# A minibinder for an Arthrobacter universal stress protein

The target is a nucleotide-binding universal stress protein of the UspA family, from Arthrobacter.

Target sequence: MTILVGRSRSREGTAAFTAAVAEARLRGQDLVVFDLDRTVHDEEVVSGSQLDFPTEVEGVSVSYRLPNERSRDAVGDLLDTAEAMDPSLIIIGIRHRSSVGKFLLGSSAQQILLQANAPVLAVKAEYSA

Starting binder sequence: MKILFFVDGKIVAVSPGKELDEEVLKEALELLERELKGGKDHVVFKIVKPEEGKSKEEIIEELKEAVKKFESLKNAPIEFEFEEE

Here is the predicted structure of the unmutated complex.
Amino acid sequence: MTILVGRSRSREGTAAFTAAVAEARLRGQDLVVFDLDRTVHDEEVVSGSQLDFPTEVEGVSVSYRLPNERSRDAVGDLLDTAEAMDPSLIIIGIRHRSSVGKFLLGSSAQQILLQANAPVLAVKAEYSA
Amino acid sequence: MKILFFVDGKIVAVSPGKELDEEVLKEALELLERELKGGKDHVVFKIVKPEEGKSKEEIIEELKEAVKKFESLKNAPIEFEFEEE
Repeated sequence: MTILVGRSRSREGTAAFTAAVAEARLRGQDLVVFDLDRTVHDEEVVSGSQLDFPTEVEGVSVSYRLPNERSRDAVGDLLDTAEAMDPSLIIIGIRHRSSVGKFLLGSSAQQILLQANAPVLAVKAEYSA
Repeated sequence: MKILFFVDGKIVAVSPGKELDEEVLKEALELLERELKGGKDHVVFKIVKPEEGKSKEEIIEELKEAVKKFESLKNAPIEFEFEEE
């Protein structure tokens, strides 16, 4: 069983990755990172095998996936990947809730939360104070 | 049907199926319980496209029963919201 995490260069993306490693450790599962910002290929990109990207974190095996280069919809590509992998959990970052009690989110987060066929955990970055 | 659980700026979303699959709900509630570290306040359950053959009261009762199995959740204030689409 595998956990899929959508990672971006944001604080929220980092929080999602941290939560994903912790959850993968708890479950004894592998972690697949979906690179929403294509940061992996900005240097010498190799999907899932780049030496500059760790393949093990805190005892968790990690691999990497990228959006299709021809796709205009990285979120749709993440959802397609989830459909093919059938992960036990999808983890994503969110910037913040809308105003008090509202559940309106950015279109990307809402699309994943409502359309994914696996459970989704959305986490917000917390500053240390 | 999709159920979204909102707690302390985090969201858990699951597709429990027409019969509120107990394994799916249990996994979601375990995640939710871990996210309640810090003892924060209320949980919102948002039910999207509720099962047509069940009343809102039936769905609420089933969810409340599932929650009773989780010590940190059973006494938390819970709000329910329903959305057809």

Every structure and binding outcome described here comes from computation rather than experiment.

## 1. I11→V and L31→F

Should I11→V and L31→F be made, predicted recognition of the target stays about the same, so the starting sequence remains the working design. In the binder's second strand, I11 rests against target I94, L105 and L113 and forms a backbone hydrogen bond with target A122. The shorter valine only grazes the target, while in the first helix, binder position 31 trades target L89 for E23. The pose shifts and binder V12 takes over the bond to A122, which may help offset the losses.

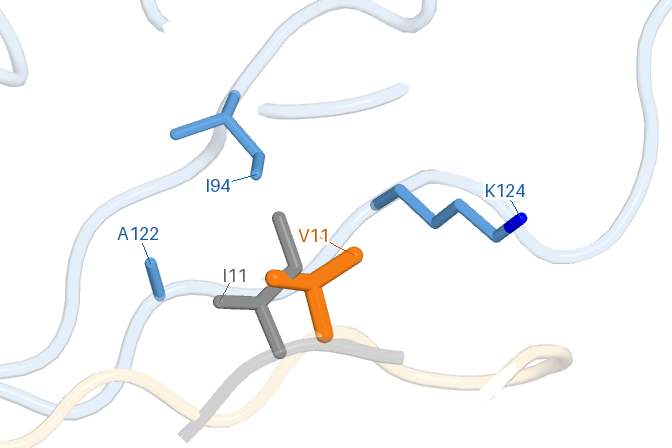
I11→V near target I94, A122 and K124, with the old binder laid onto the new pose, the old side chain gray, the new one orange and target residues blue. Only one of the repeated predictions is pictured each time, with dashes for its possible hydrogen bonds; the text goes by what most predictions agree on, which may be fewer bonds.

## 2. F6→R and G9→A

The pair F6→R and G9→A is predicted to bind more loosely than the working design. Binder F6, in the first strand, lies against target F103, and loop residue G9 skims target I94, A122 and K124. The variant cannot be placed reliably. Replacing an aromatic contact with a charge may be the cost, as may adding a methyl group to the glycine loop.

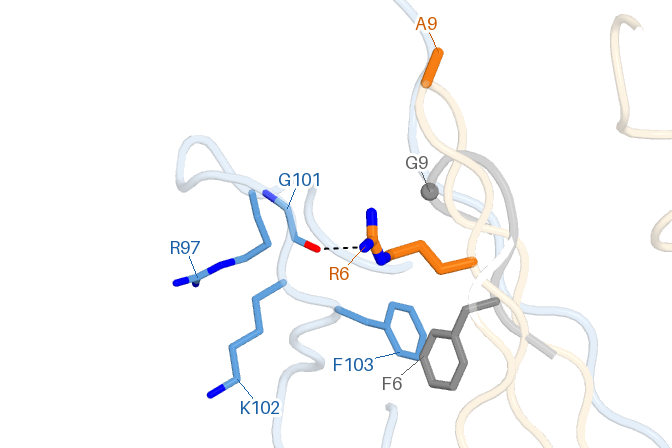
F6→R and G9→A with target R97, G101, K102 and F103.

## 3. L4→F, K10→D, E35→R and G39→S

With the working design as the baseline, L4→F, K10→D, E35→R and G39→S raise predicted affinity, and all are carried forward. In the binder's first strand, L4 meets target L114, whereas the broader phenylalanine also reaches F103 and L113. Binder D10 keeps its contact with target V123 and adds a hydrogen bond to the backbone of K124. Binder R35 lies against target L121 as the glutamate did, and S39 makes no lasting contact.

Wider hydrophobic coverage and the new bond plausibly outweigh the contacts lost between binder I11 and target L105 and between binder A13 and target L113. No single edit can be credited.

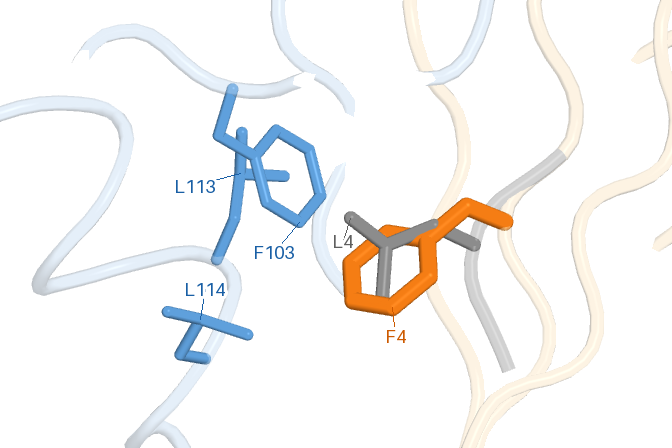
L4→F with target F103, L113 and L114.

## 4. F4→K, A13→F, S15→F and K46→N

Against the target, the variant with F4→K, A13→F, S15→F and K46→N is predicted to perform far worse than the working design. No dependable pose emerges. Lysine would put a charge where binder F4 covers target F103, L113 and L114, and a ring at binder position 13 might crowd its backbone pairing with target V120. Binder S15 and K46 have little contact to lose.

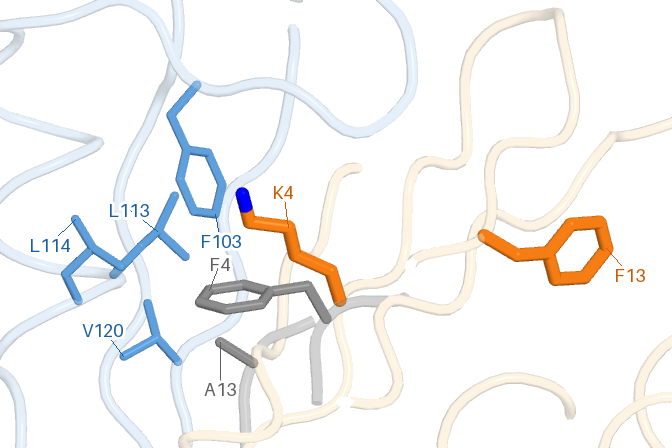
A13→F and F4→K, laid onto the earlier design's pose, with target F103, L113, L114 and V120.

## 5. K46→P and E81→Q

Should K46→P and E81→Q be made, recognition is expected to deteriorate. Binder position 46 loses its light touch on target G101 and K102, and position 81 drifts from target G101 toward F103. Proline lacks an amide hydrogen and may distort the binder's third strand. In the shifted pose, binder A13 and S15 gain hydrogen bonds, but K2 loses its bonds to the backbone of target L113 and A116, and binder F4 leaves target F103.

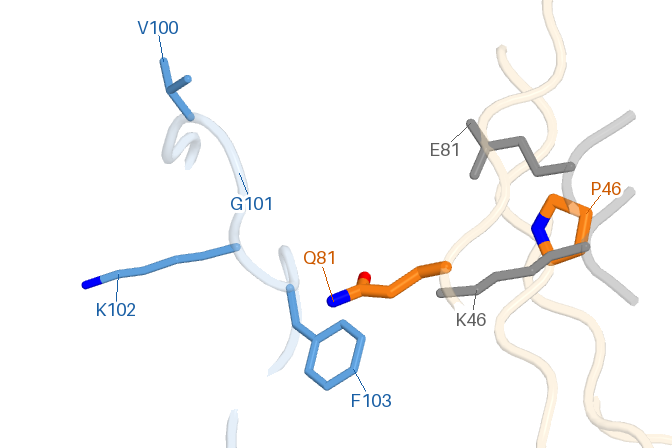
K46→P and E81→Q with target V100, G101, K102 and F103.

## 6. D8→N

The edit D8→N is predicted to bind more tightly than the working design and is carried forward. This binder loop residue only brushes target K124, whether as aspartate or asparagine. The edit removes a negative charge while preserving size, but the contacts do not explain the gain.

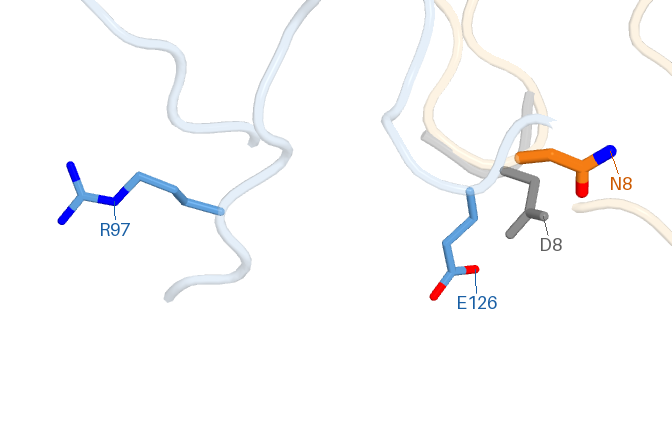
D8→N with target R97 and E126.

## 7. I11→K, V12→I, A13→Q and E27→Q

Relative to the working design, I11→K, V12→I, A13→Q and E27→Q sharply lower predicted affinity. Binder position 11 gives up hydrophobic target I94 and L113, and positions 11 and 13 lose their backbone bonds to target A122 and V120. The salt bridge from binder E27 to target R27 also goes. As the pose shifts, binder I12 gains target L121 and binder V14 leaves target P119. Loss of the strand pairing is a likely cause, though the edits cannot be separated.

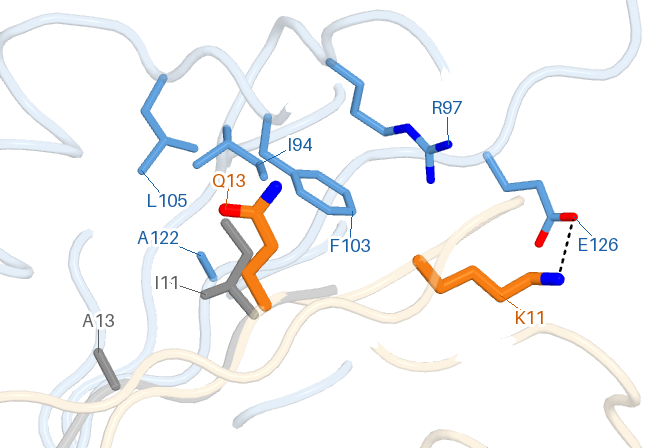
I11→K and A13→Q, with the old binder laid onto the new pose, near target I94, R97, F103, L105, A122 and E126.

## 8. L32→A and E85→Q

Against the target, the L32→A and E85→Q variant is computed to perform better, and it becomes the working design. Neither binder position, 32 in the first helix or 85 at the chain's end, holds a steady contact before or after. An indirect effect on helix seating or overall charge is possible, but the contacts offer no explanation.

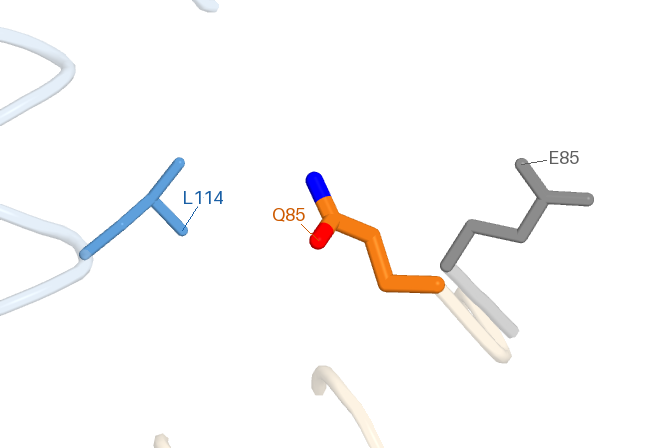
E85→Q with target L114.

## 9. L31→A and E83→R

Should L31→A and E83→R be made, predicted recognition deteriorates greatly. In the working design, binder L31 now nestles among target E23, L89 and L121, which alanine can scarcely reach. Binder position 83, in the fourth strand, has no stable contact in either form, so lost hydrophobic packing at 31 is the likelier cause.

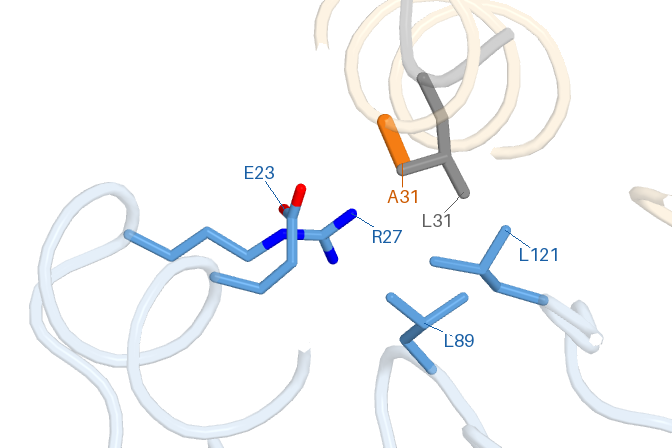
L31→A with target E23, R27, L89 and L121.

## 10. L31→W and R35→S

The pair L31→W and R35→S is predicted to bind far more loosely than the working design. Binder L31 and R35 both cover target L121, and the variant has no trustworthy pose. Tryptophan may be too large for the leucine's site, while serine lacks the long aliphatic stem that arginine can lay against a hydrophobic neighbour.

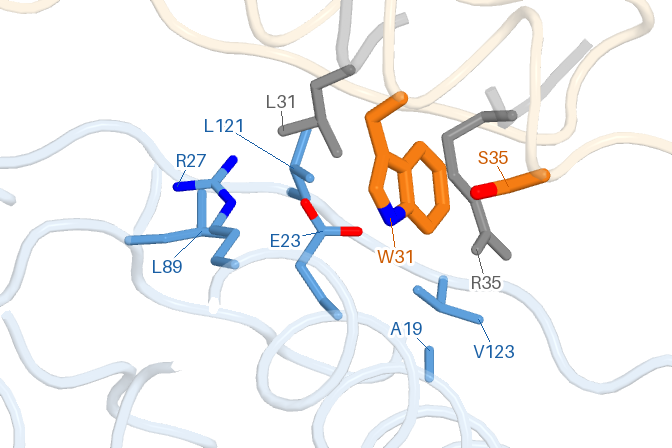
L31→W and R35→S with target A19, E23, R27, L89, L121 and V123.

## 11. D10→P, R35→I, K37→L and E83→H

With the working design as the baseline, D10→P, R35→I, K37→L and E83→H greatly lower modelled affinity. Binder P10 loses the hydrogen bond to the backbone of target K124. Binder I35 still meets target L121, while L37 and H83 hold no steady contact. The pose shifts, giving binder G9 and A13 new contacts but separating K2 and I11 from target L113. Proline may disturb the second strand, although its effect is not isolated.

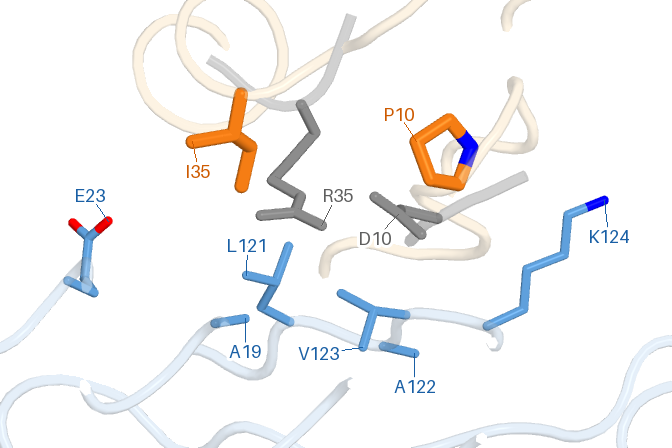
R35→I and D10→P with target A19, E23, L121, A122, V123 and K124.

## 12. F6→Y

Against the target, the F6→Y variant is predicted to perform on par with the working design and is not adopted. Either ring sits against target F103, suggesting that the aromatic surface makes the contact and the hydroxyl adds little.

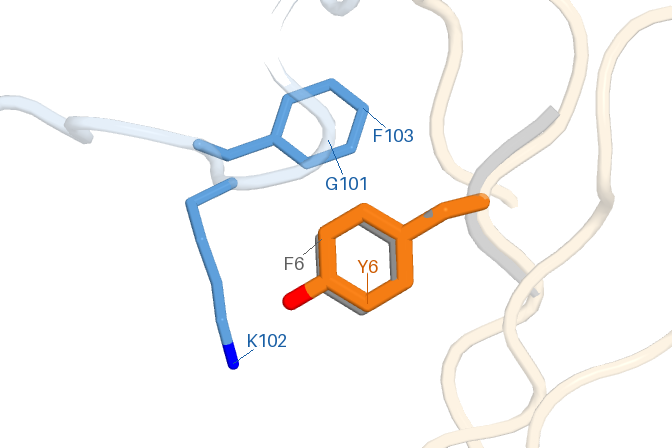
F6→Y with target G101, K102 and F103.

## 13. G9→S, R34→Q, K37→L and E83→I

Should G9→S, R34→Q, K37→L and E83→I be made, recognition is expected to deteriorate severely. In the binder's first helix, R34 forms a salt bridge with target E23 and leans on L26; the shorter, neutral glutamine does neither. Binder position 37 loses a faint contact with target E126. In a different pose, binder S9 hydrogen-bonds through its backbone to target H96 and meets F103, while binder I83 grazes target Q110 and L114. These gains may be poor substitutes for the helix's anchor.

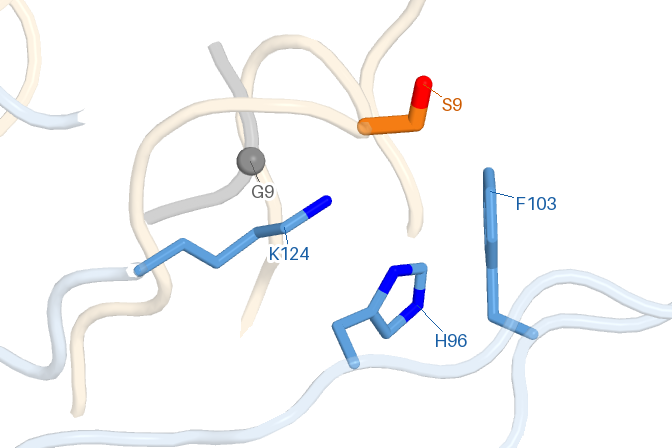
G9→S with target H96, F103 and K124.

## 14. L31→F and E83→D

The pair L31→F and E83→D is computed to bind much more loosely than the working design. Binder F31 keeps target E23 and L121 but exchanges L89 for V123, and binder D83 makes no lasting contact. The pose shifts: binder V48 gains target L114, but hydrogen bonds break between binder K2 and target L113, and from binder N8 and D10 to target K124. The larger ring may push the binder out of register. Since L31→F is tolerated alongside I11→V in variant 1, any such penalty appears to depend on context.

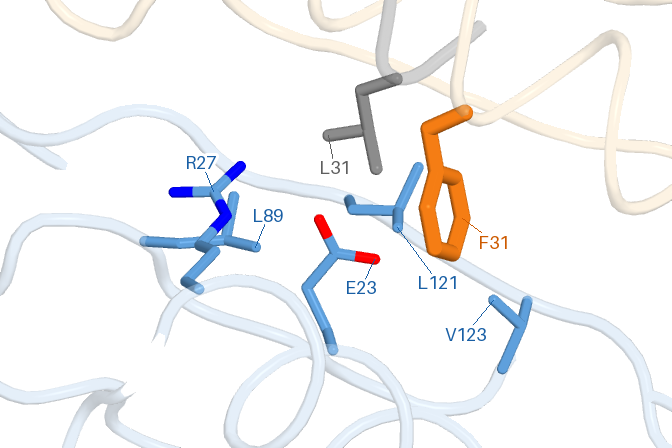
L31→F with target E23, R27, L89, L121 and V123.

## 15. F4→Y, L20→D, E33→D and K40→G

Compared with the working design, F4→Y, L20→D, E33→D and K40→G lower predicted affinity steeply. Binder F4 presses against target L113 and L114, which tyrosine only skims, and binder K2 loses its bond to target A116. A hydroxyl may be unwelcome on this nonpolar patch. The other edited positions have no steady target contact but could affect the binder's fold.

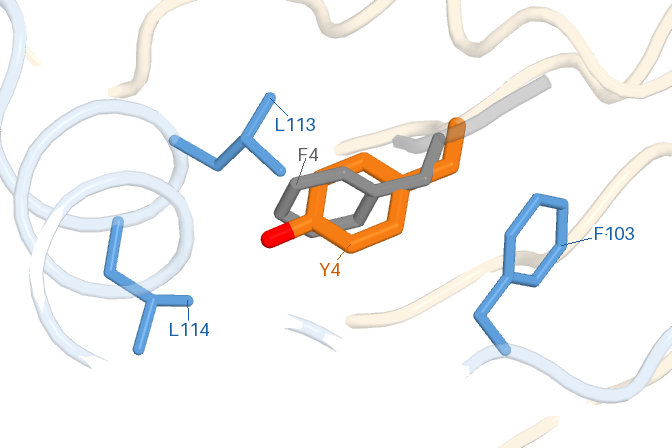
F4→Y with target F103, L113 and L114.

## 16. F6→Y and K46→L

Against the target, the F6→Y and K46→L variant is predicted to match the working design and is not adopted. Binder Y6 touches target K102 and F103 lightly, where F6 sits firmly against F103. Binder position 46 makes no stable contact as lysine or leucine, consistent with its tolerating this edit.

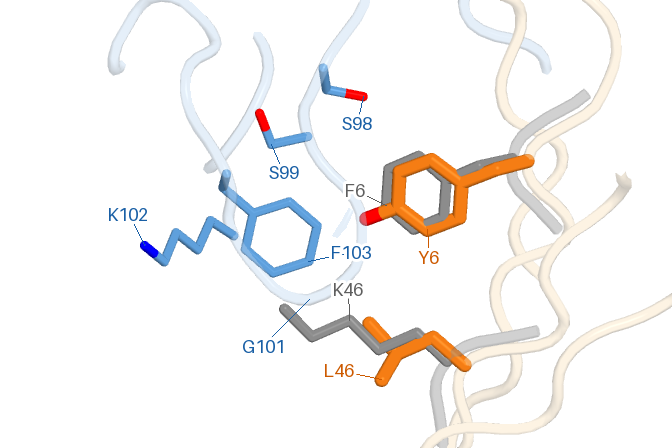
F6→Y and K46→L with target S98, S99, G101, K102 and F103.

## The resulting design

The best design is variant 8, which carries L4→F, D8→N, K10→D, L32→A, E35→R, G39→S and E85→Q. It is predicted to bind far better than the start, with a confidently modelled interface.

Final sequence: MKIFFFVNGDIVAVSPGKELDEEVLKEALELAERRLKGSKDHVVFKIVKPEEGKSKEEIIEELKEAVKKFESLKNAPIEFEFEEQ

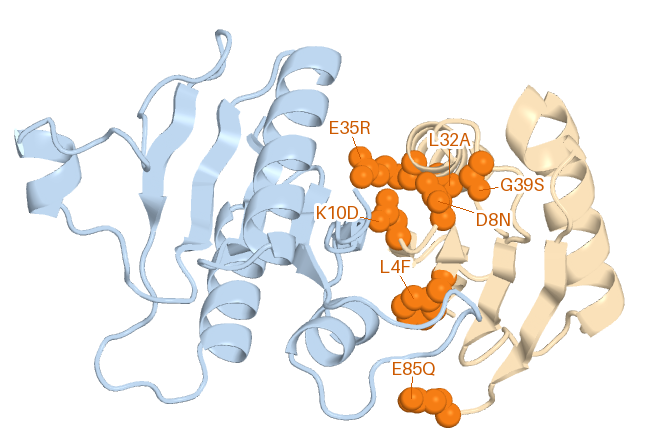
The final complex, with the target pale blue, the binder pale orange and side chains that differ from the start as orange spheres.

## What the target wants from a binder

The predictions favor a binder strand paired with the target's, with binder I11 and A13 bonding to the backbone of target A122 and V120. Position 11 suits a branched hydrophobic side chain facing target I94 and L113, and position 13 appears best kept small. Binder V14 covers target P119, while binder N8 and D10 hydrogen-bond to target K124.

On the neighbouring strand, they favor binder K2 bonding to the backbone of target L113, L114 and A116, phenylalanine at 4 over those leucines, and phenylalanine or tyrosine at 6 beside target F103. On the helix, they favor leucine at 31 against target L89 and L121, arginine at 34 opposite target E23, and a side chain at 35 long enough to cover target L121.

Edits to avoid, all seen only in combination, include positive charges at binder positions 4, 6 and 11, tyrosine at 4, proline at 10 or 46, replacement of G9 or R34, and much smaller or larger residues at 31. New contacts that come with a displaced pose bring no predicted improvement in any of these variants.